The target is a lipid/polyisoprenoid-binding YceI-like domain-containing protein from Nonlabens.

Target sequence: MKNLTLLITVTLFLLVNLQRERFLTRTGQVQFNASVPSFEPVEAINNNATIVLDVKSGELAALVLLRGFKFPIALMEEHFNENYVESDTYPKAVLKGTLAEFSSTALDDALLHEYTFNGTIELHGKKELLEFPVNLIQSGEQVKLTANFTLLPERFNIEIPSIVSNKIADEINVSVNAVLEKR

Starting minibinder sequence: SKPRRKWSKREQEDSLLRMEMLSELIREAMQRKIDNGGNNDETIGVIQGLSDFFMEFYQEYYENVILFQL

A model of the two together, with the target as the first chain:
């Protein structure tokens, strides 16, 4: 077909097959928690995050489909998608940025290393700056990535109705756990 | 790889969204490289990874959607 986009994609694919410069996964785990003590847990897990780390530069991208978040309570999951994040209109969350002072050779010691992530997250149609620590430990051809950070729903124009606001935390705790494979 | 099966409409839409998202991010990363005069080794690994995933999602879409339409 005469699709220029497809031709560009194939050309990029050929150019990138010369060296291993990246760690990646399609099955990264993203969990969030908005629980308030003494109330039922408000938490969800998505096990299908796409994560790419450029080991040479420390550039990091993570992508998740919001409909992939699983809640223990189906009604809570429905409200998350329909009323809070509006996943039909805003189907994805995208994180992109870099790890400050990243050194790929430092990972060779197979010890835990902490780097500061600086970048943006796009959620609910809003882009916000984020800075948080990311932990990396390399084992052979794999890098384990973990990170914890907070999001404020109000910064993304996500309203929590007053009838439930005492049962849902104002800050959302996000945990990322992934095993990235070298390619 | 997993055995192919006919995907639901939701699964088809999710795959298309992932491919569209990857295409947009690849274009943005390439634009940053162009804007920096090509002096940005830091974008090559991300471009490579996103491109690899685009091709993987495309292959799965072909096997589980397109082939079932033939």
């Amino acid at each position: 077909m005469k699709n220029l986009t497809l031709l560009i994609t194939v050309t990029l694919f050929l150019l990138v097959n010369l060296q291993r410069e990246r760690f990646l996964t399609r099955t990264g785990q993203v969990q969030f928690n908005a629980s308030v003590p003494s109330f039922e847990p408000v938490e969800a897990i998505n096990n299908n995050a796409t994560i790419v780390l450029d080991v040479k530069s420390g550039e990091l991208a993570a992508l998740v489909l919001l409909r992939g978040f699983k809640f223990p309570i189906a009604l809570m999951e429905e409200h998350f998608n329909e009323n809070y994040v509006e996943s039909d209109t805003y189907p994805k969350a995208v994180l992109k940025g870099t790890l400050a002072e990243f050194s790929s050779t430092a990972l060779d010691d197979a010890l835990l290393h902490e780097y500061t992530f600086n970048g943006t997250i796009e959620l609910h149609g809003k882009k916000e700056l984020l800075e948080f620590p990311v932990n990396l430990i390399q084992s052979g051809e794999q890098v384990k990535l973990t990170a914890n950070f907070t999001l404020l729903p109000e910064r993304f124009n996500i309203e929590i109705p007053s009838i439930v606001s005492n049962k849902i935390a104002d800050e959302i705790n996000v945990s990322v756990n992934a095993v990235l494979e070298k390619r | 790889s997993k055995p192919r099966r006919k995907w639901s409409k939701r699964e088809q839409e999710d795959s298309l969204l992932r491919m569209e998202m990857l295409s947009e991010l690849i274009r943005e990363a390439m634009q940053r490289k162009i804007d920096n005069g090509g002096n940005n080794d830091e974008t090559i690994g991300v471009i490579q990874g996103l491109s690899d995933f685009f091709m993987e999602f495309y292959q799965e879409y072909y096997e589980n959607v397109i082939l079932f339409q033939l």

All structures and binding effects described here are computed predictions, not laboratory measurements.

## Round 1: position 48

Predicted binding strength for the variant with Q to M at position 48 is lower than for the running best, here the starting design. Q48 lies against the target's R22 and hydrogen-bonds to it. Methionine is a poor partner for such a bond, which may be why the variant cannot be placed reliably.

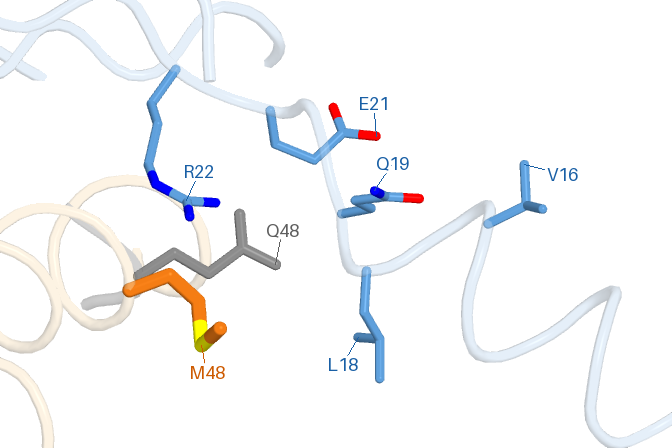
Q to M at position 48 near target Q19 and R22, with the old side chain gray, the new one orange and target residues blue. These views use one predicted model apiece and draw its polar contacts as dashes; the text follows the consensus of the predictions, so the two can differ.

## Round 2: positions 55 and 60

The binder with M to Y at position 55 and E to W at position 60 is predicted to underperform the running best by far. M55 has no stable contact, while E60 forms a salt bridge with the target's R26. Losing that bridge could matter, but the swaps come together and the new pose is uncertain.

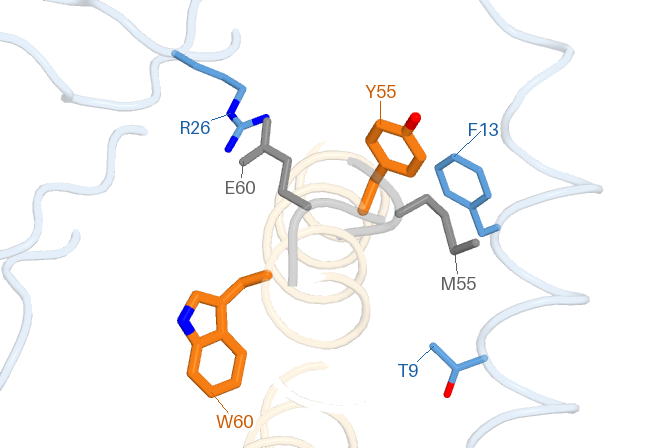
M to Y at position 55 and E to W at position 60, with target T9, F13 and R26.

## Round 3: positions 48 and 52

Carrying Q to R at position 48 and D to S at position 52, the binder forms a far weaker modelled interaction than the running best. Both original residues engage the target's R22, D52 through a salt bridge. No dependable pose emerges, but removing an acid and adding a positive charge beside arginine is plausibly unfavorable.

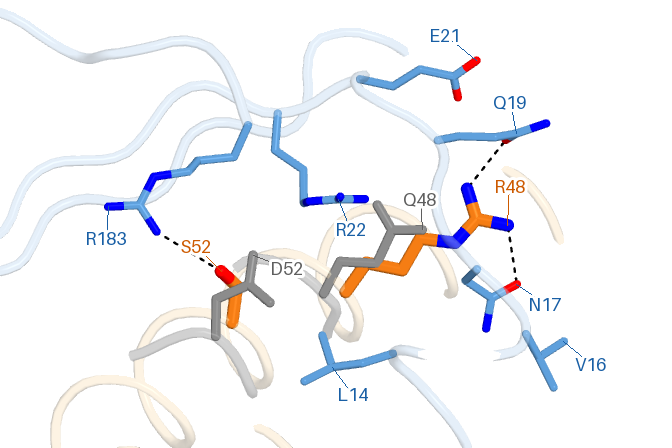
Q to R at position 48 and D to S at position 52, with target Q19, R22 and R183.

## Round 4: positions 32 and 53

Swapping R to Y at position 32 and F to Y at position 53 is a large predicted loss for binding. R32 pairs with the target's E59, and F53 rests on target L24, T25, R26, T50 and V52. The lost charge or the added hydroxyl at 53 could be responsible; the variant's placement is unresolved.

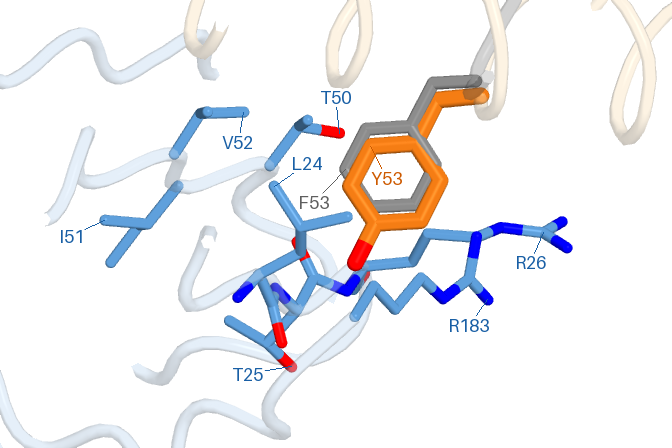
F to Y at position 53, with target L24, R26, T50 and V52.

## Round 5: position 53

The form with F to A at position 53 is predicted to grip the target far more tightly, and becomes the running best. Alanine touches only target L24 and R26, yet the binder's Q48 gains contacts with target Q19 and the R20 backbone. Although binder R10 and R18 each lose a contact, removing the ring may let the second helix settle better.

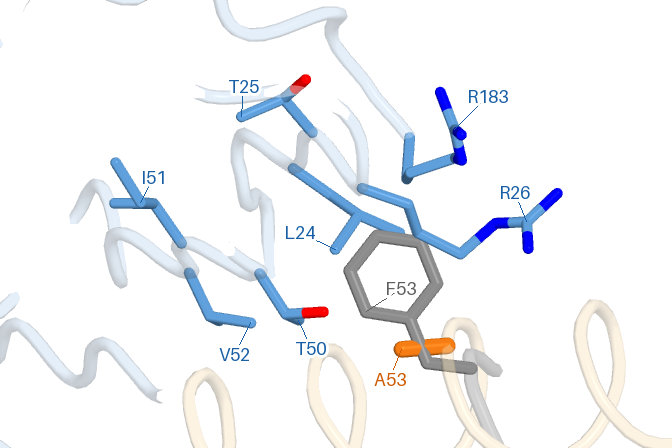
F to A at position 53, with target L24, R26, T50 and V52.

## Round 6: positions 33 and 40

Computed binding strength with K to V at position 33 and N to A at position 40 is higher than for the running best, so both carry forward. Neither position holds a contact before or after, suggesting an indirect effect. The binder's D41 gains salt bridges to target R20 and K56, and its V46 gains a backbone hydrogen bond to target D54.

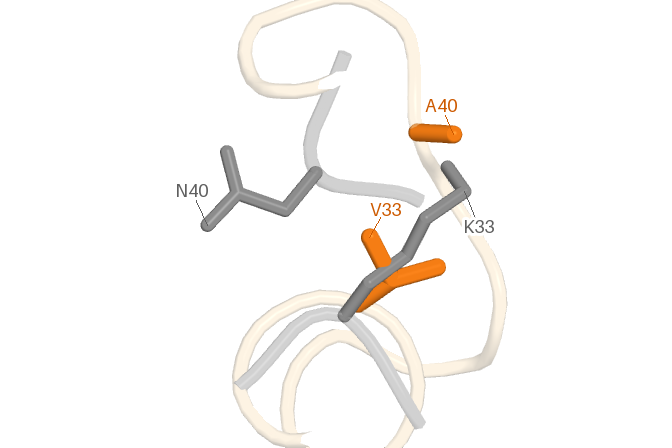
K to V at position 33 and N to A at position 40, with no target residue close enough to draw.

## Round 7: positions 18 and 52

The binder with R to Q at position 18 and D to L at position 52 is expected to fall far below the running best. Q18 still touches the target's L65. Leucine trades the bridge to target R22 for packing against L24 and R183, and binder D41 loses its bridges too, so lost charge pairing is a likely contributor.

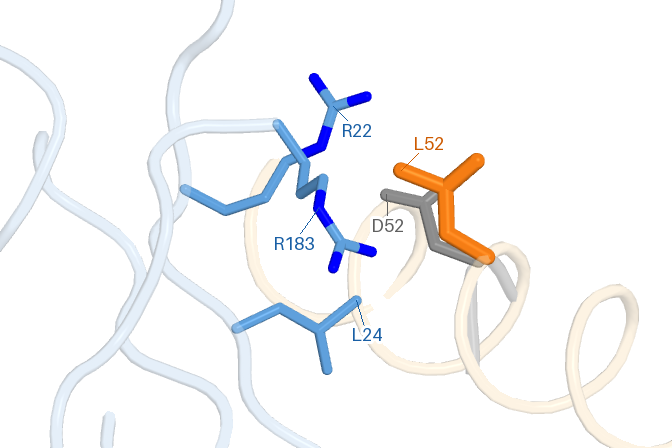
D to L at position 52, with target R22, L24 and R183.

## Round 8: positions 48 and 53

Carrying Q to W at position 48 and A to W at position 53, the binder forms a much weaker predicted interaction than the running best. Q48 hydrogen-bonds to the target's R22 and its backbone at L18 and R20, while A53 sits against target L24. Bulky rings probably fit poorly here, though no reliable pose confirms it.

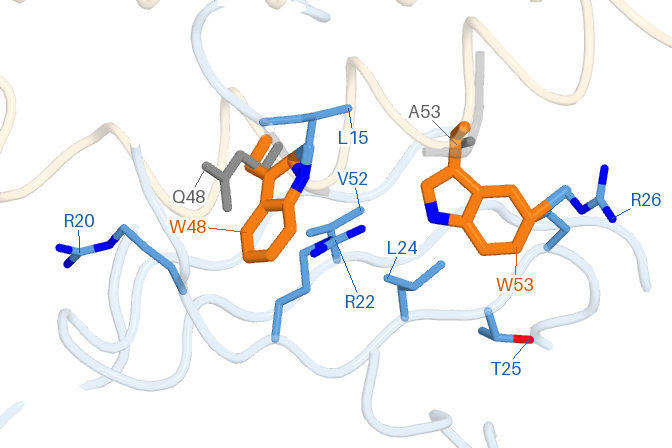
Q to W at position 48 and A to W at position 53, with target R20, R22 and L24.

## Round 9: positions 32 and 52

Swapping R to H at position 32 and D to W at position 52 is a large computed loss for binding. Their salt bridges to target E59 and R22 disappear, and the binder shifts. W52 leans on target L24, which apparently does not compensate.

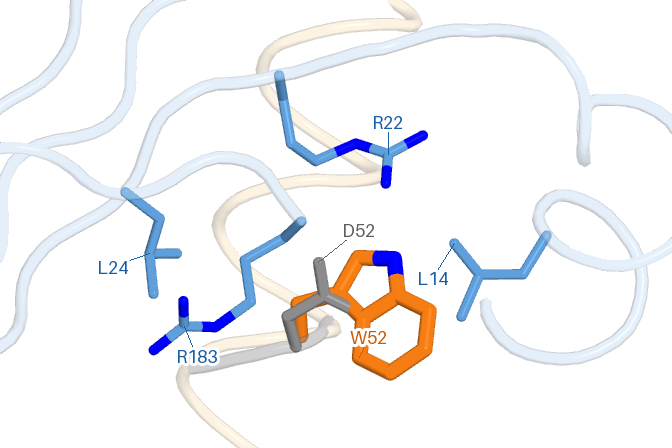
D to W at position 52, with target R22, L24 and R183.

## Round 10: positions 13 and 22

The form with E to R at position 13 and L to G at position 22 is modelled as gripping far less tightly. E13 has no stable contact, and R13 only grazes the target's D88. Glycine gives up most of leucine's packing against target L63 and may also destabilize the first helix.

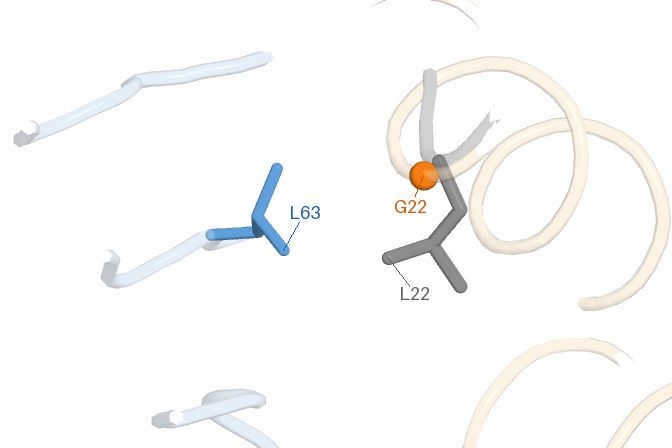
L to G at position 22, with target L63.

## Round 11: positions 40 and 42

Predicted binding strength with A to D at position 40 and E to D at position 42 is far lower than for the running best. In this binder loop, position 40 stays off the target and 42 keeps its backbone hydrogen bond to target S57. Binder V46 loses its bond to target D54, but the contacts hardly explain so large a drop.

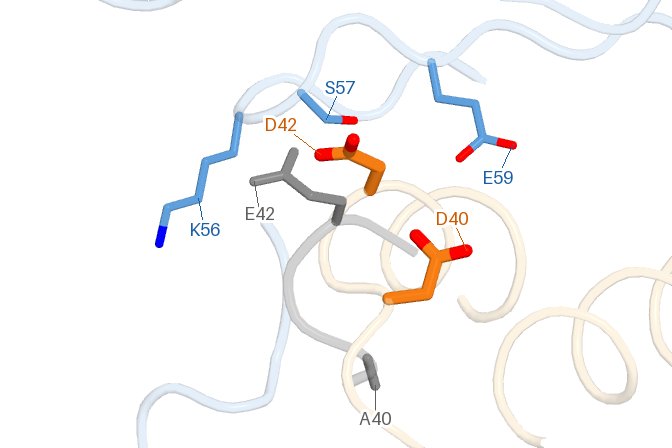
A to D at position 40 and E to D at position 42, with target K56, S57 and E59.

## Round 12: positions 25 and 50

The binder with L to K at position 25 and L to E at position 50 is predicted to trail the running best by a wide margin. L25 rests on the target's V94, and L50 brushes its V52. Charges beside these nonpolar residues are probably costly, though the variant's pose is uncertain.

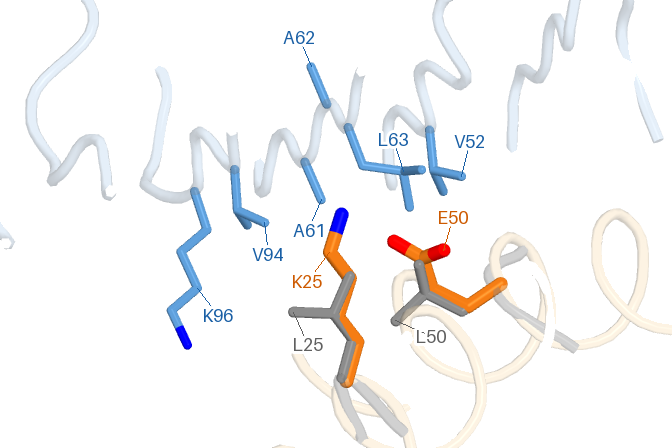
L to K at position 25 and L to E at position 50, laid onto the earlier design's pose, with target V52, L63 and V94.

## Round 13: positions 25 and 42

Carrying L to Y at position 25 and E to L at position 42, the binder forms a stronger predicted interaction than the running best, and both swaps are kept. Where L25 touches only target V94, tyrosine also covers A61, L63 and K96 and hydrogen-bonds to E59. L42 keeps the backbone bond to target S57 and adds packing there, so either swap could contribute.

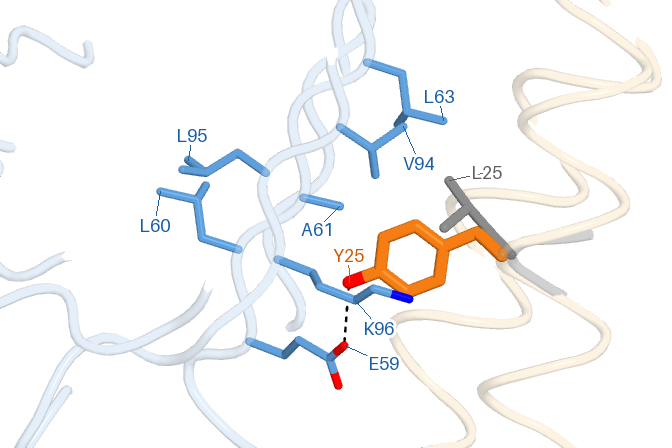
L to Y at position 25, with target E59, A61, L63, V94 and K96.

## Round 14: position 53

A to S at position 53 is a predicted loss for binding. Serine touches the target's R26 instead of L24, and the binder's distant E13 and D14 lose salt bridges to target R67. Taken with the aromatic variants, this suggests the site prefers a side chain both small and nonpolar.

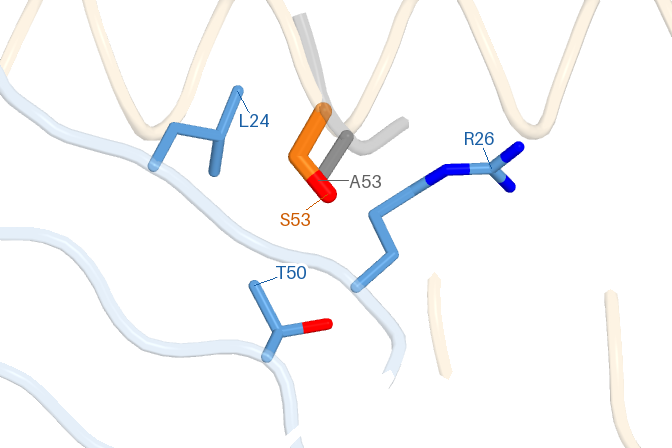
A to S at position 53, with target L24, R26 and T50.

## Round 15: position 52

The form with D to N at position 52 is expected to grip the target less tightly. Asparagine is similar in size but neutral: the bridge to target R22 goes, leaving faint contact with L24 and R183. Binder Q48 also loses its bonds to the target backbone. This single swap points to the charge itself mattering.

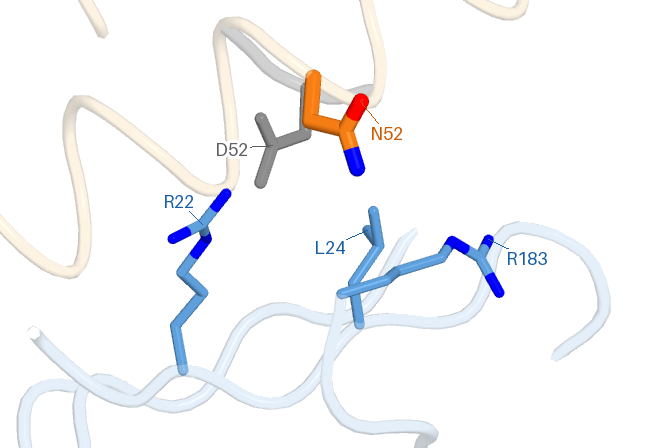
D to N at position 52, with target R22, L24 and R183.

## Round 16: positions 25 and 57

Modelled binding strength with Y to L at position 25 and F to Y at position 57 is far lower than for the running best. Leucine loses the hydrogen bond to target E59 and the contact with A61. Y57 stays against target R26 and adds a hydrogen bond to T50. The contacts suggest position 25 as the cause without isolating it.

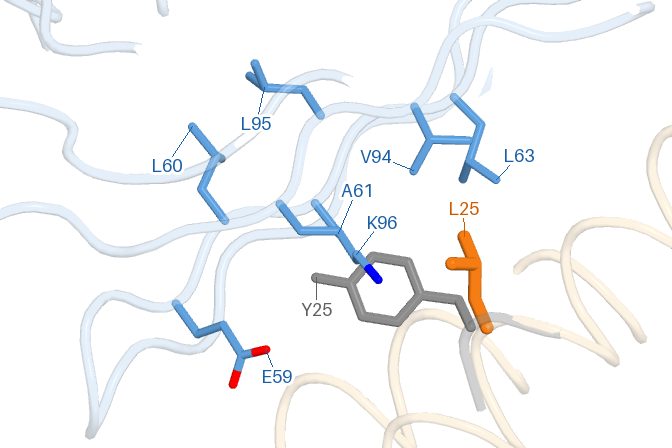
Y to L at position 25, with target E59, A61, L63, V94 and K96.

## Round 17: positions 25 and 43

The binder with Y to I at position 25 and T to Y at position 43 is predicted to greatly underperform the running best. Isoleucine keeps target L63 and V94 but misses E59, A61 and K96. Position 43 merely moves from grazing target D54 to grazing E59, while neighboring binder L42 and V46 lose contacts. Both swaps may cost something.

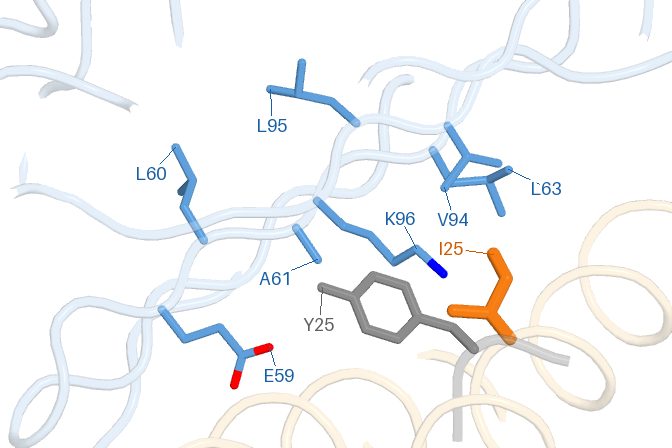
Y to I at position 25, with target E59, A61, L63, V94 and K96.

## What the target wants

The overall best is the round 13 design, predicted to bind far better than the start. It carries the new residues Y25, V33, A40, L42 and A53.

Final sequence: SKPRRKWSKREQEDSLLRMEMLSEYIREAMQRVIDNGGNADLTIGVIQGLSDAFMEFYQEYYENVILFQL

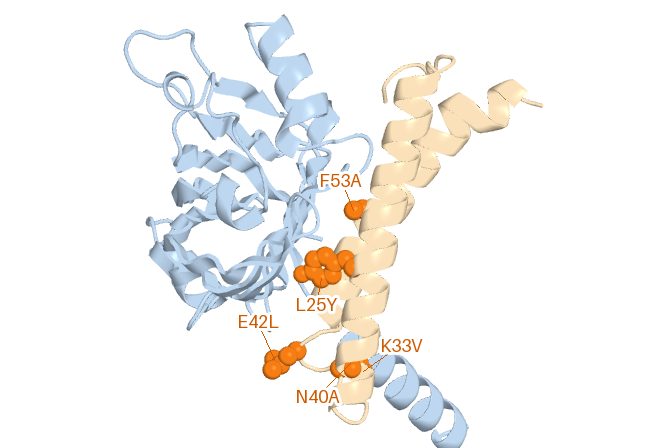
The whole final complex, with the target pale blue, the binder pale orange and side chains that differ from the start as orange spheres.

On the binder's first helix, the predictions favor a nonpolar face (L17, M21, L22) over the target's L63 and L65, and a tyrosine at 25 that both packs and hydrogen-bonds. Binder E24, E28 and R32 add salt bridges to target K92, K96 and E59. In and near the loop, V33 with A40 is favored as a pair, and L42 together with Y25.

On the second helix, they favor polar partners for the target's arginines: glutamine at 48 and aspartate at 52 for R22, with binder E56 and E60 facing R26. Position 53 does best small and nonpolar, with alanine giving the only large predicted gain.

Single swaps argue against methionine at 48, a neutral residue at 52, and phenylalanine or serine at 53. Paired swaps argue, less directly, against glycine at 22, smaller side chains at 25, charges at 25 and 50, and trading salt bridges for aromatic rings.